The site on this anti-sigma factor antagonist posed a mixed chemical problem. Its helices and loops set hydrophobic side chains among arginines and glutamates, so a binder had to cover nonpolar surface while leaving charged groups either paired or in water.

Target sequence: MDLHLTVQADSTVLRVRGDVDISCSPELRERLLAALEPPRPRLDVDLSEVTFMDASGVAALMAARRRSLRLGGGVCLVSPSSSVRRVLEASGLGSRFPVRLVAAPEPAPPGAKARQASYGASG

The binder was a nanobody (VHH), with the starting sequence: EVQLVESGGGLVQPGGSLTLSCAASGFTTPIKANAWYRQAPGKKRELVAYIFDDEDDVYMKSVKGRFTISRDNAKNSVYLQMNSLRAEDTAVYYCAASSGPKRKPYWGQGTLVTVSS

Computed backbone of the complex, before any changes:
């Protein structure tokens, strides 16, 4: 699991990559809660590159949602992957989170970022 | 030595109830989260219920309303109350614990639950 935090003028964005299970969900929870430290009550969680998530990841998101609501903000999920959508459905908690899709800026990069230099090195 | 020991599995009729227990010992750092997983024959292990150290819990929809995870910090134990059991709940149930970001999760040996007439 890799995490990348970006602070923006009106929200904080935490990008999550890879697998989320019990091995890393306590860390995910701590990072989500830390991202809500004042003056940042609103949090966007980009889940587009999550390859696997089980209910432990949903538990971390719920903890962040609870904290954000107490601060007067909210948690929005950005482009949740198919694995994330599946576990949200399986847990019955999908309706607890606003979802925003950012499809247009994302579709270009995999082929373009497979980047000729990296392709040449990997062969 | 860190140990998680499950107990309380067995044979039960559909509609019946069981309580699984998981006793933890040998932890030198606080347990941050506990979970119950299950594995039915021929299936992947799946998380069933999860609880953080502040007692926030999450369940899979297939067990929500029937299963309850709880902690007893005084006894260093975690429980899974299973009610309204169905044949599809038949599996080996595993207790798991996480104590920090640089520590691998700990697993118990499993306890078998069989739901059958």
């Amino acid at each position: 699991m890799d995490l990348h935090l970006t602070v923006q003028a009106d929200s904080t964005v935490l990008r999550v990559r890879g697998d989320v299970d019990i091995s890393c969900s306590p860390e995910l929870r701590e990072r989500l809660l830390a991202a809500l430290e004042p003056p940042r009550p609103r949090l966007d969680v980009d889940l587009s590159e999550v390859t696997f998530m089980d209910a432990s990841g949903v538990a971390a998101l719920m903890a962040a949602r609870r904290r954000s609501l107490r601060l007067g903000g909210g948690v929005c999920l950005v482009s949740p992957s198919s694995s994330v959508r599946r576990v949200l459905e399986a847990s019955g908690l999908g309706s607890r989170f606003p979802v925003r899709l950012v499809a247009a800026p994302e579709p270009a990069p995999p082929g373009a970022k497979a980047r000729q230099a990296s392709y040449g090195a990997s062969g | 030595e860190v140990q998680l020991v499950e107990s309380g599995g067995g044979l039960v009729q559909p509609g019946g109830s069981l309580t699984l227990s998981c006793a933890a010992s040998g932890f030198t750092t606080p347990i941050k989260a506990n979970a119950w997983y299950r594995q039915a024959p021929g299936k992947k292990r799946e998380l069933v219920a999860y609880i953080f150290d502040d007692e926030d819990d999450v369940y899979m929809k297939s067990v929500k309303g029937r299963f309850t995870i709880s902690r007893d910090n005084a006894k260093n134990s975690v429980y899974l109350q299973m009610n309204s059991l169905r044949a599809e709940d038949t599996a080996v149930y595993y207790c798991a614990a996480s104590s920090g970001p640089k520590r691998k999760p700990y697993w118990g040996q499993g306890t078998l639950v069989t739901v059958s007439s």

All structures and changes in binding came from computer evaluation of predicted interfaces, not from measurement. Residues are numbered sequentially along each chain, not by an antibody scheme. Each trial changed the binder and was compared with the parent sequence, the best design up to that point.

## Trial 1: A33V

Ala33 in CDR1, which only grazed the target's Pro26, became valine. The variant ranked far worse, and no reliable complex could be modelled. There may have been too little room for a branched side chain.

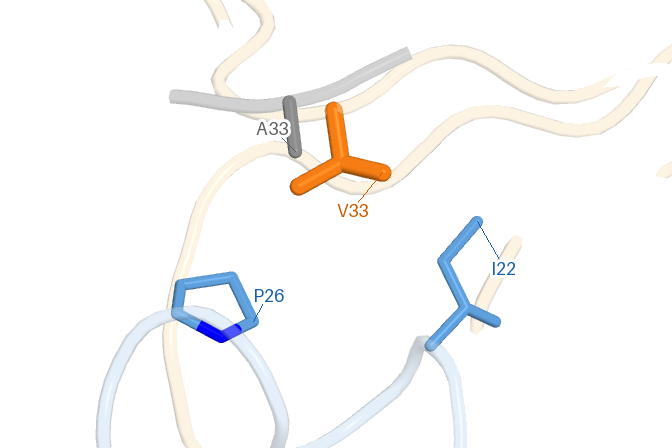
A33V, with the old side chain in gray, the new one in orange, and target Ile22 and Pro26 in blue. Here and below, any dashes link polar atoms that lie close in one sampled model; a bond that most other predictions lack is treated as absent in the text.

## Trial 2: A96K

Lysine replaced Ala96 in CDR3, a residue in faint contact with target Ile22. Predicted binding was greatly reduced, and the binder's placement became uncertain. A long, charged side chain probably suited this hydrophobic neighbour poorly.

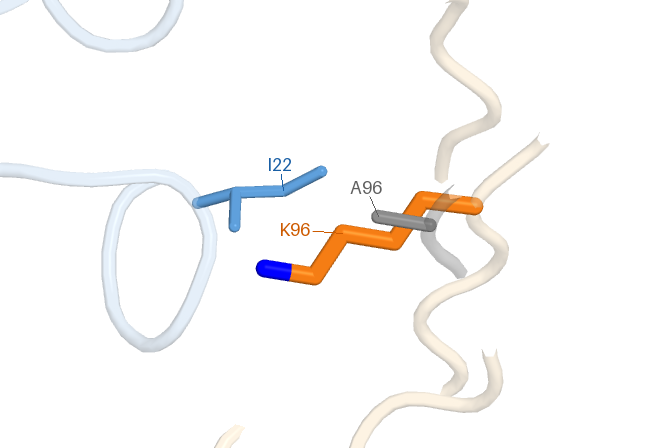
A96K beside target Ile22.

## Trial 3: V58T

The binder's Val58 in CDR2 rested against target Val58, Ala59 and Leu93. With threonine there, the design scored far below the parent sequence and gave no dependable structure. Threonine keeps valine's shape but trades a methyl for a hydroxyl, so the likely cost was polarity in a nonpolar patch.

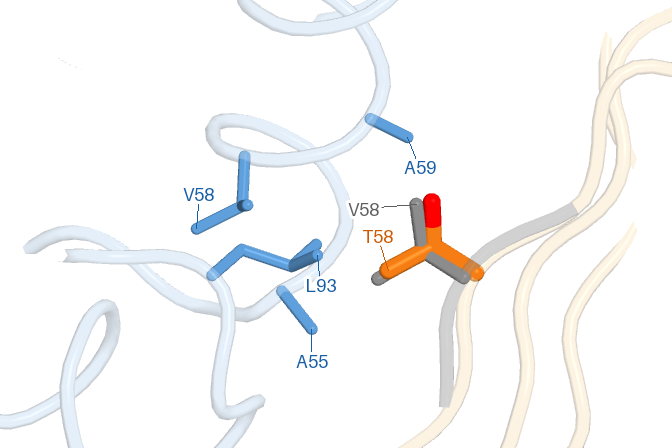
V58T with target Ala55, Val58, Ala59 and Leu93.

## Trial 4: D54H and V58W

Two CDR2 residues changed: Asp54, which formed salt bridges with target Arg29 and Arg66, and Val58 on the nonpolar patch. The variant was predicted to bind far worse, with no trustworthy pose. Lost charge pairing, tryptophan's bulk or both could have been responsible.

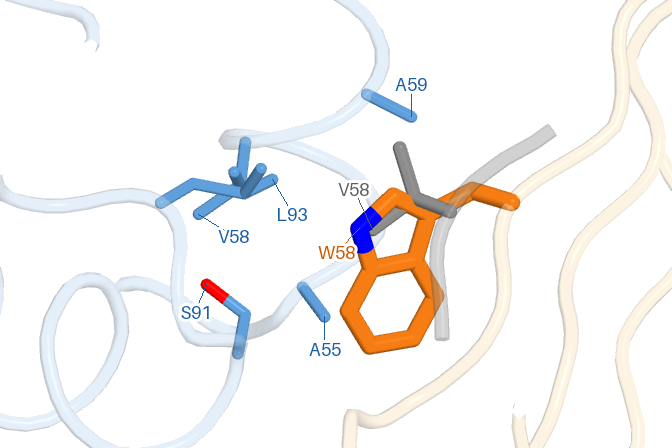
V58W with target Val58, Ala59, Ser91 and Leu93.

## Trial 5: F52D and P105A

Phe52 in CDR2 lay against target Arg29, Ala59 and Ala60, and Pro105 in CDR3 against target Ile22 and Ser23. With aspartate and alanine in their places, the design ranked far better and became the parent sequence.

Asp52 only brushed target Arg29, while Ala105 kept the contact with target Ser23. Elsewhere, Tyr37 gained a hydrogen bond to target Asp54, Arg103 gained one to the backbone of target Met1, and Ala96 settled against target Ile22. Tyr50 lost its hydrogen bond to target Ser25, and Pro101 left target Glu27. The smaller side chains may have let the binder reseat itself, though neither change could be credited alone.

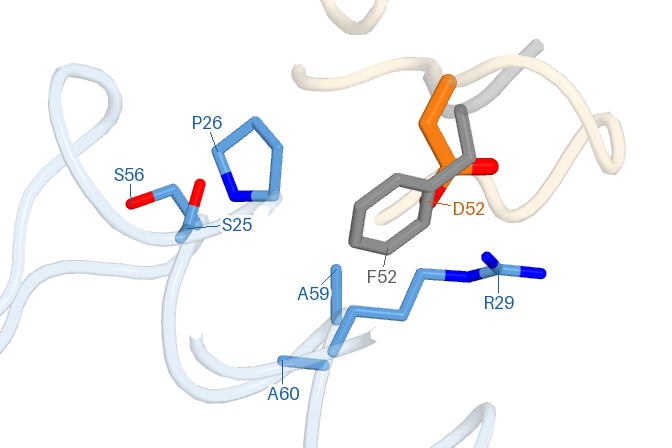
F52D with target Pro26, Arg29, Ala59 and Ala60.

## Trial 6: D52S

Asp52, at the edge of contact with target Arg29, next became serine. Predicted binding improved, and the change was carried forward. Ser52 made no persistent contact with the target, so the contacts did not explain the gain.

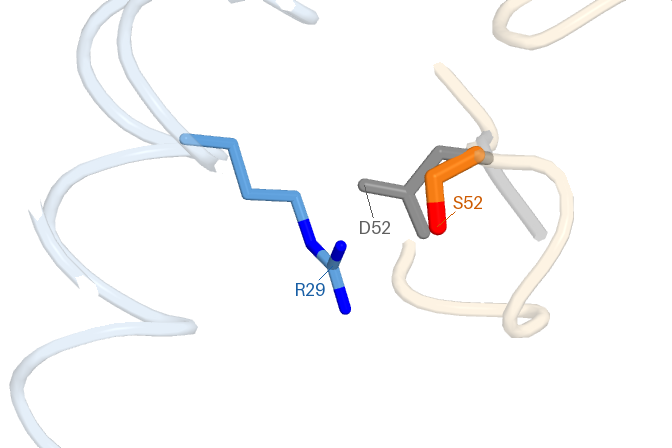
D52S near target Arg29.

## Trial 7: S98K

Ser98 in CDR3 sat against target Ile22 and hydrogen-bonded to its backbone. The lysine variant was far inferior by the score.

Lys98 touched target Ile22, Ser23 and Pro26, and its hydrogen bond went instead to the backbone of target Ser23. Pro101 and Trp107 also gained contacts. However, Lys32, Ala33 and Arg103 lost interactions with target Pro26, Ile22 and Met1, respectively. The longer side chain apparently disturbed an arrangement worth more than the contacts it added.

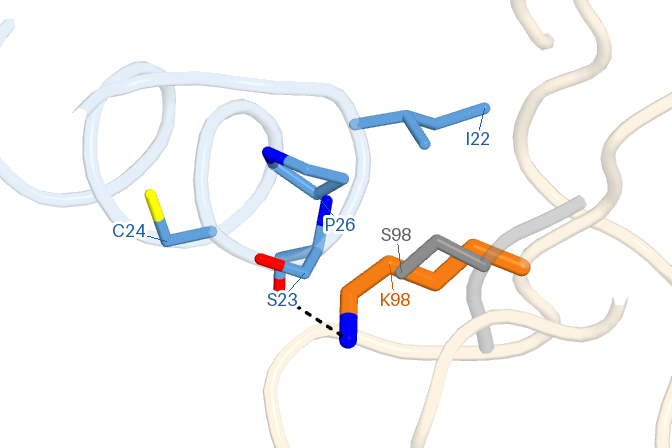
S98K with target Ile22, Ser23, Cys24 and Pro26.

## Trial 8: V58I

The binder's Val58, now touching target Ala59 and Leu93, became isoleucine. Predicted binding was essentially unchanged, and valine stayed. Ile58 kept both contacts and also reached target Val58, suggesting that the patch tolerated a slightly larger hydrocarbon without rewarding it.

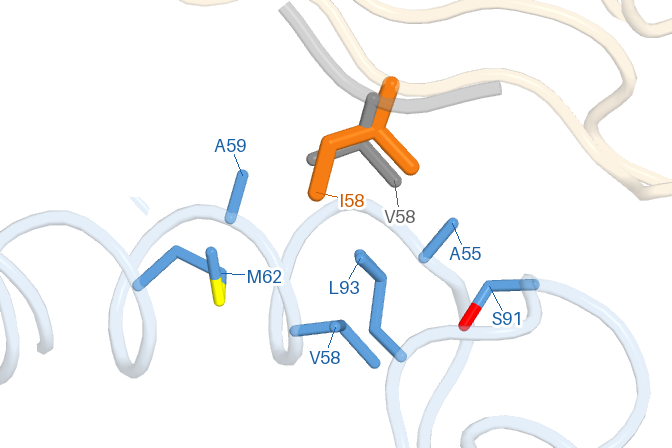
V58I with target Val58, Ala59, Met62 and Leu93.

## Trial 9: Y59D, S98W and K104Q

These changes replaced Ser98, the partner of target Ile22, along with Tyr59 and Lys104, which lightly touched target Ser91 and Ser23, respectively. The variant ranked far worse and could not be placed with confidence. Crowding by tryptophan was a plausible cause, but the other changes may have contributed.

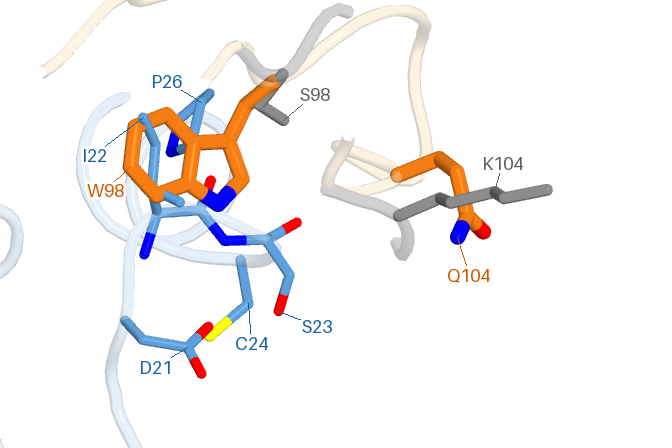
S98W and K104Q, laid onto the earlier design's pose, with target Ile22, Ser23 and Pro26.

## Trial 10: N34M

Methionine replaced Asn34 in CDR1, which scarcely reached target Ile22. The design scored about level with the parent sequence and was not kept. Met34 made the same marginal contact, which probably left its greater hydrophobicity little to act on.

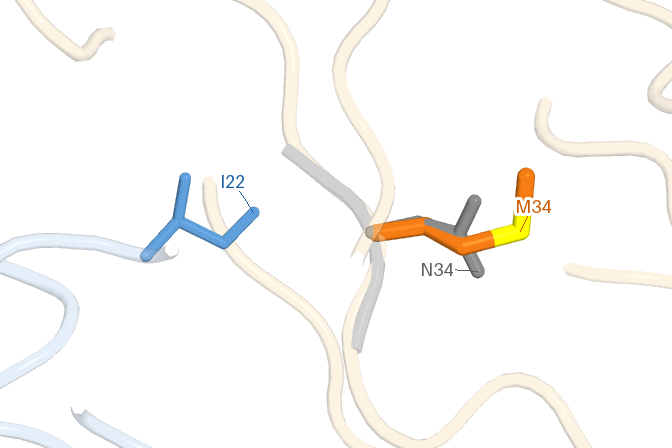
N34M near target Ile22.

## Trial 11: D56Q and S98D

Asp56 in CDR2 formed salt bridges with target Arg29 and Arg66, while Ser98 held the backbone of target Ile22. Changing both sharply reduced predicted binding and left the complex poorly defined. Glutamine cannot form a salt bridge, and charged aspartate cannot donate a hydrogen bond as serine's hydroxyl does. Either could have mattered.

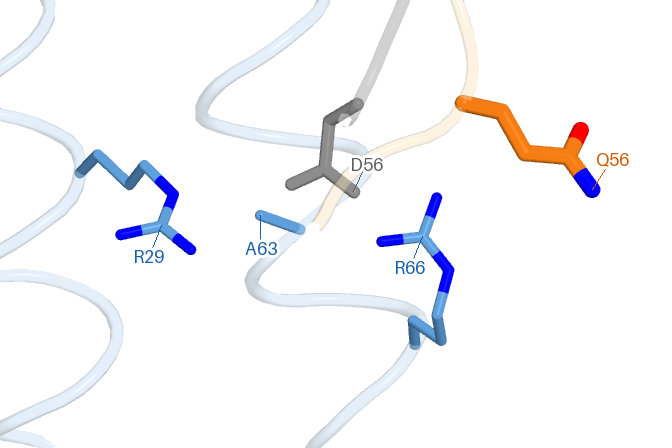
D56Q with target Arg29, Ala63 and Arg66.

## Trial 12: Y50K, S98R and K102E

Before these changes, Tyr50 in CDR2 covered target Ser56 and Ala59, Ser98 bonded to target Ile22, and Lys102 skimmed target Ser23. The variant scored far below the parent sequence, and no convincing pose emerged. Losing the aromatic ring and forcing arginine into serine's place were both possible causes.

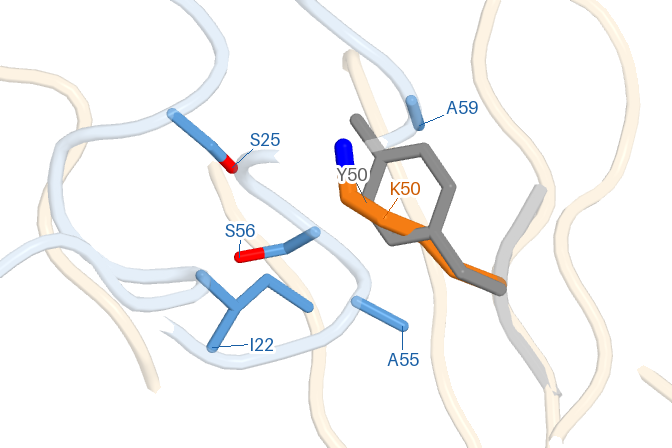
Y50K, laid onto the earlier design's pose, with target Ile22, Ser56 and Ala59.

## Trial 13: D54F and S98K

The binder's Asp54, paired with target Arg29, became phenylalanine, and Ser98, against target Ile22, became lysine. This design was predicted to bind far worse. Phe54 lay against the arginine without a salt bridge, and Lys98 again bonded to the backbone of target Ser23. The losses at Lys32, Ala33 and Arg103 recurred, so S98K may have been enough to explain the result.

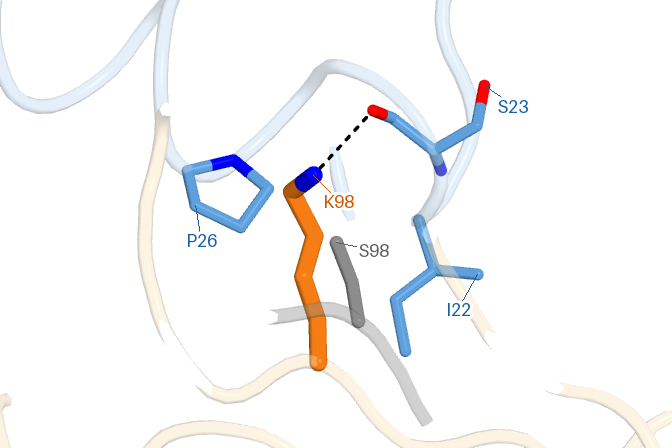
S98K with target Ile22, Ser23 and Pro26.

## Trial 14: N34M, S52D and D57T

Of the residues replaced here, Asn34 grazed target Ile22, while Ser52 and Asp57 had no lasting target contact. The combination was superior by the score and became the parent sequence.

Asp52 and its neighbour Asp53 both gained salt bridges to target Arg29, although Arg103 no longer packed against target Met1 and Cys24. Met34 remained marginal, and Thr57 found no steady partner. Since serine had outranked aspartate in trial 6, the value of Asp52 seemed to depend on its surroundings. Removing Asp57 may have eased repulsion within this acidic loop, but that change was not tested alone.

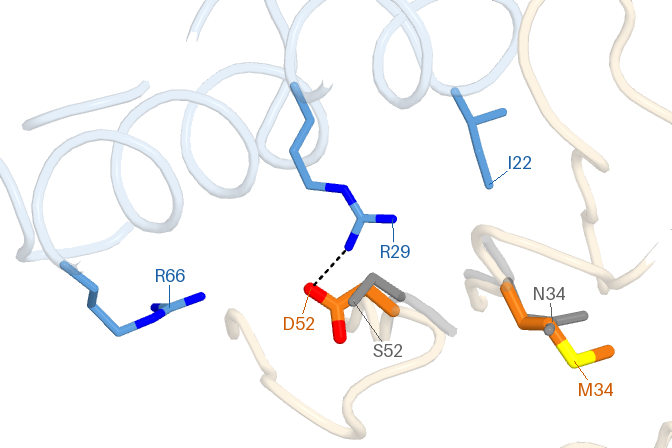
S52D and N34M with target Ile22, Arg29 and Arg66.

## Trial 15: K104Y

Lys104 in CDR3, whose backbone now hydrogen-bonded to that of target Ser23, became tyrosine. The variant ranked about the same and was not adopted. The bond persisted, as might be expected of one that used no side chain, and Ala105 gained contact with target Ile22.

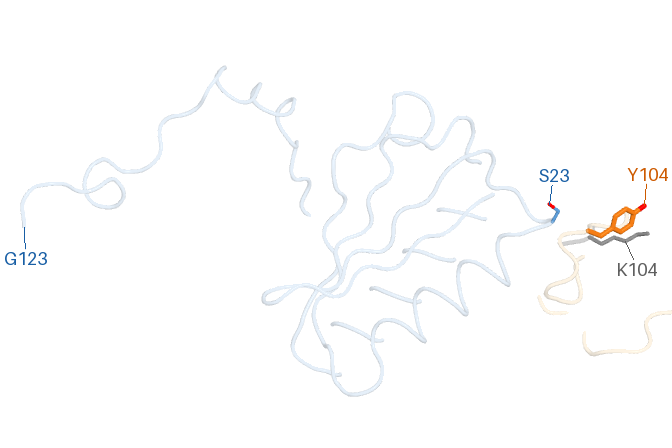
K104Y with target Ser23 and Gly123.

## Trial 16: D56Q, G100V and P101K

Asp56 formed a salt bridge with target Arg66, Gly100 lightly touched target Ser23 and Pro26, and Pro101 had no stable contact. Replacing all three left predicted binding about unchanged, and the parent sequence was retained.

Gln56 still leaned on target Arg66 without the salt bridge, Val100 met target Pro26, Glu27 and Glu30, and Lys101 held no steady contact. New packing may have offset the lost charge pair, or neither mattered much. The result also hinted that S98D was the more damaging change in trial 11, although the parent sequences differed.

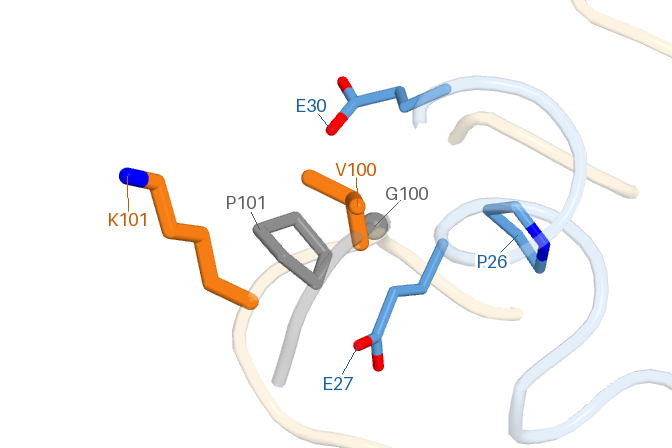
G100V and P101K with target Pro26, Glu27 and Glu30.

## What the predictions favored

The best design came from trial 14. It carried N34M, F52D, D57T and P105A, ranked far better than the start, and had a confidently predicted interface.

Final sequence: EVQLVESGGGLVQPGGSLTLSCAASGFTTPIKAMAWYRQAPGKKRELVAYIDDDEDTVYMKSVKGRFTISRDNAKNSVYLQMNSLRAEDTAVYYCAASSGPKRKAYWGQGTLVTVSS

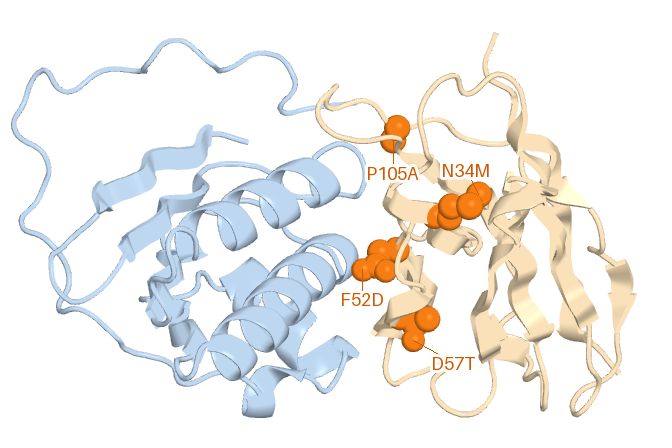
The final complex, with the target in pale blue, the binder in pale orange, and side chains that differ from the start as orange spheres.

The predictions favored a close fit around target Ile22, made by small residues at binder positions 33, 96 and 98 and the rings of Tyr37 and Tyr50. Ser98 and the backbone of Lys104 hydrogen-bonded to the same target loop. Against target Ala59 and Leu93, position 58 was best served by valine or isoleucine.

Charge pairs surrounded this nonpolar core. Asp52 and Asp53 met target Arg29, Asp56 met target Arg66, and Lys61 and Arg103 met target Glu89 and Glu27, respectively. Acid was not always needed at 52 or 56. Asp53 and Arg103 were never varied, nor were the framework contacts Tyr37, Leu47, Met60 and Lys61.

The predictions argued against branching at 33, a long charged residue at 96 and a polar one at 58. They also favored keeping serine at 98, since every variant with a bulky or charged residue there ranked far worse.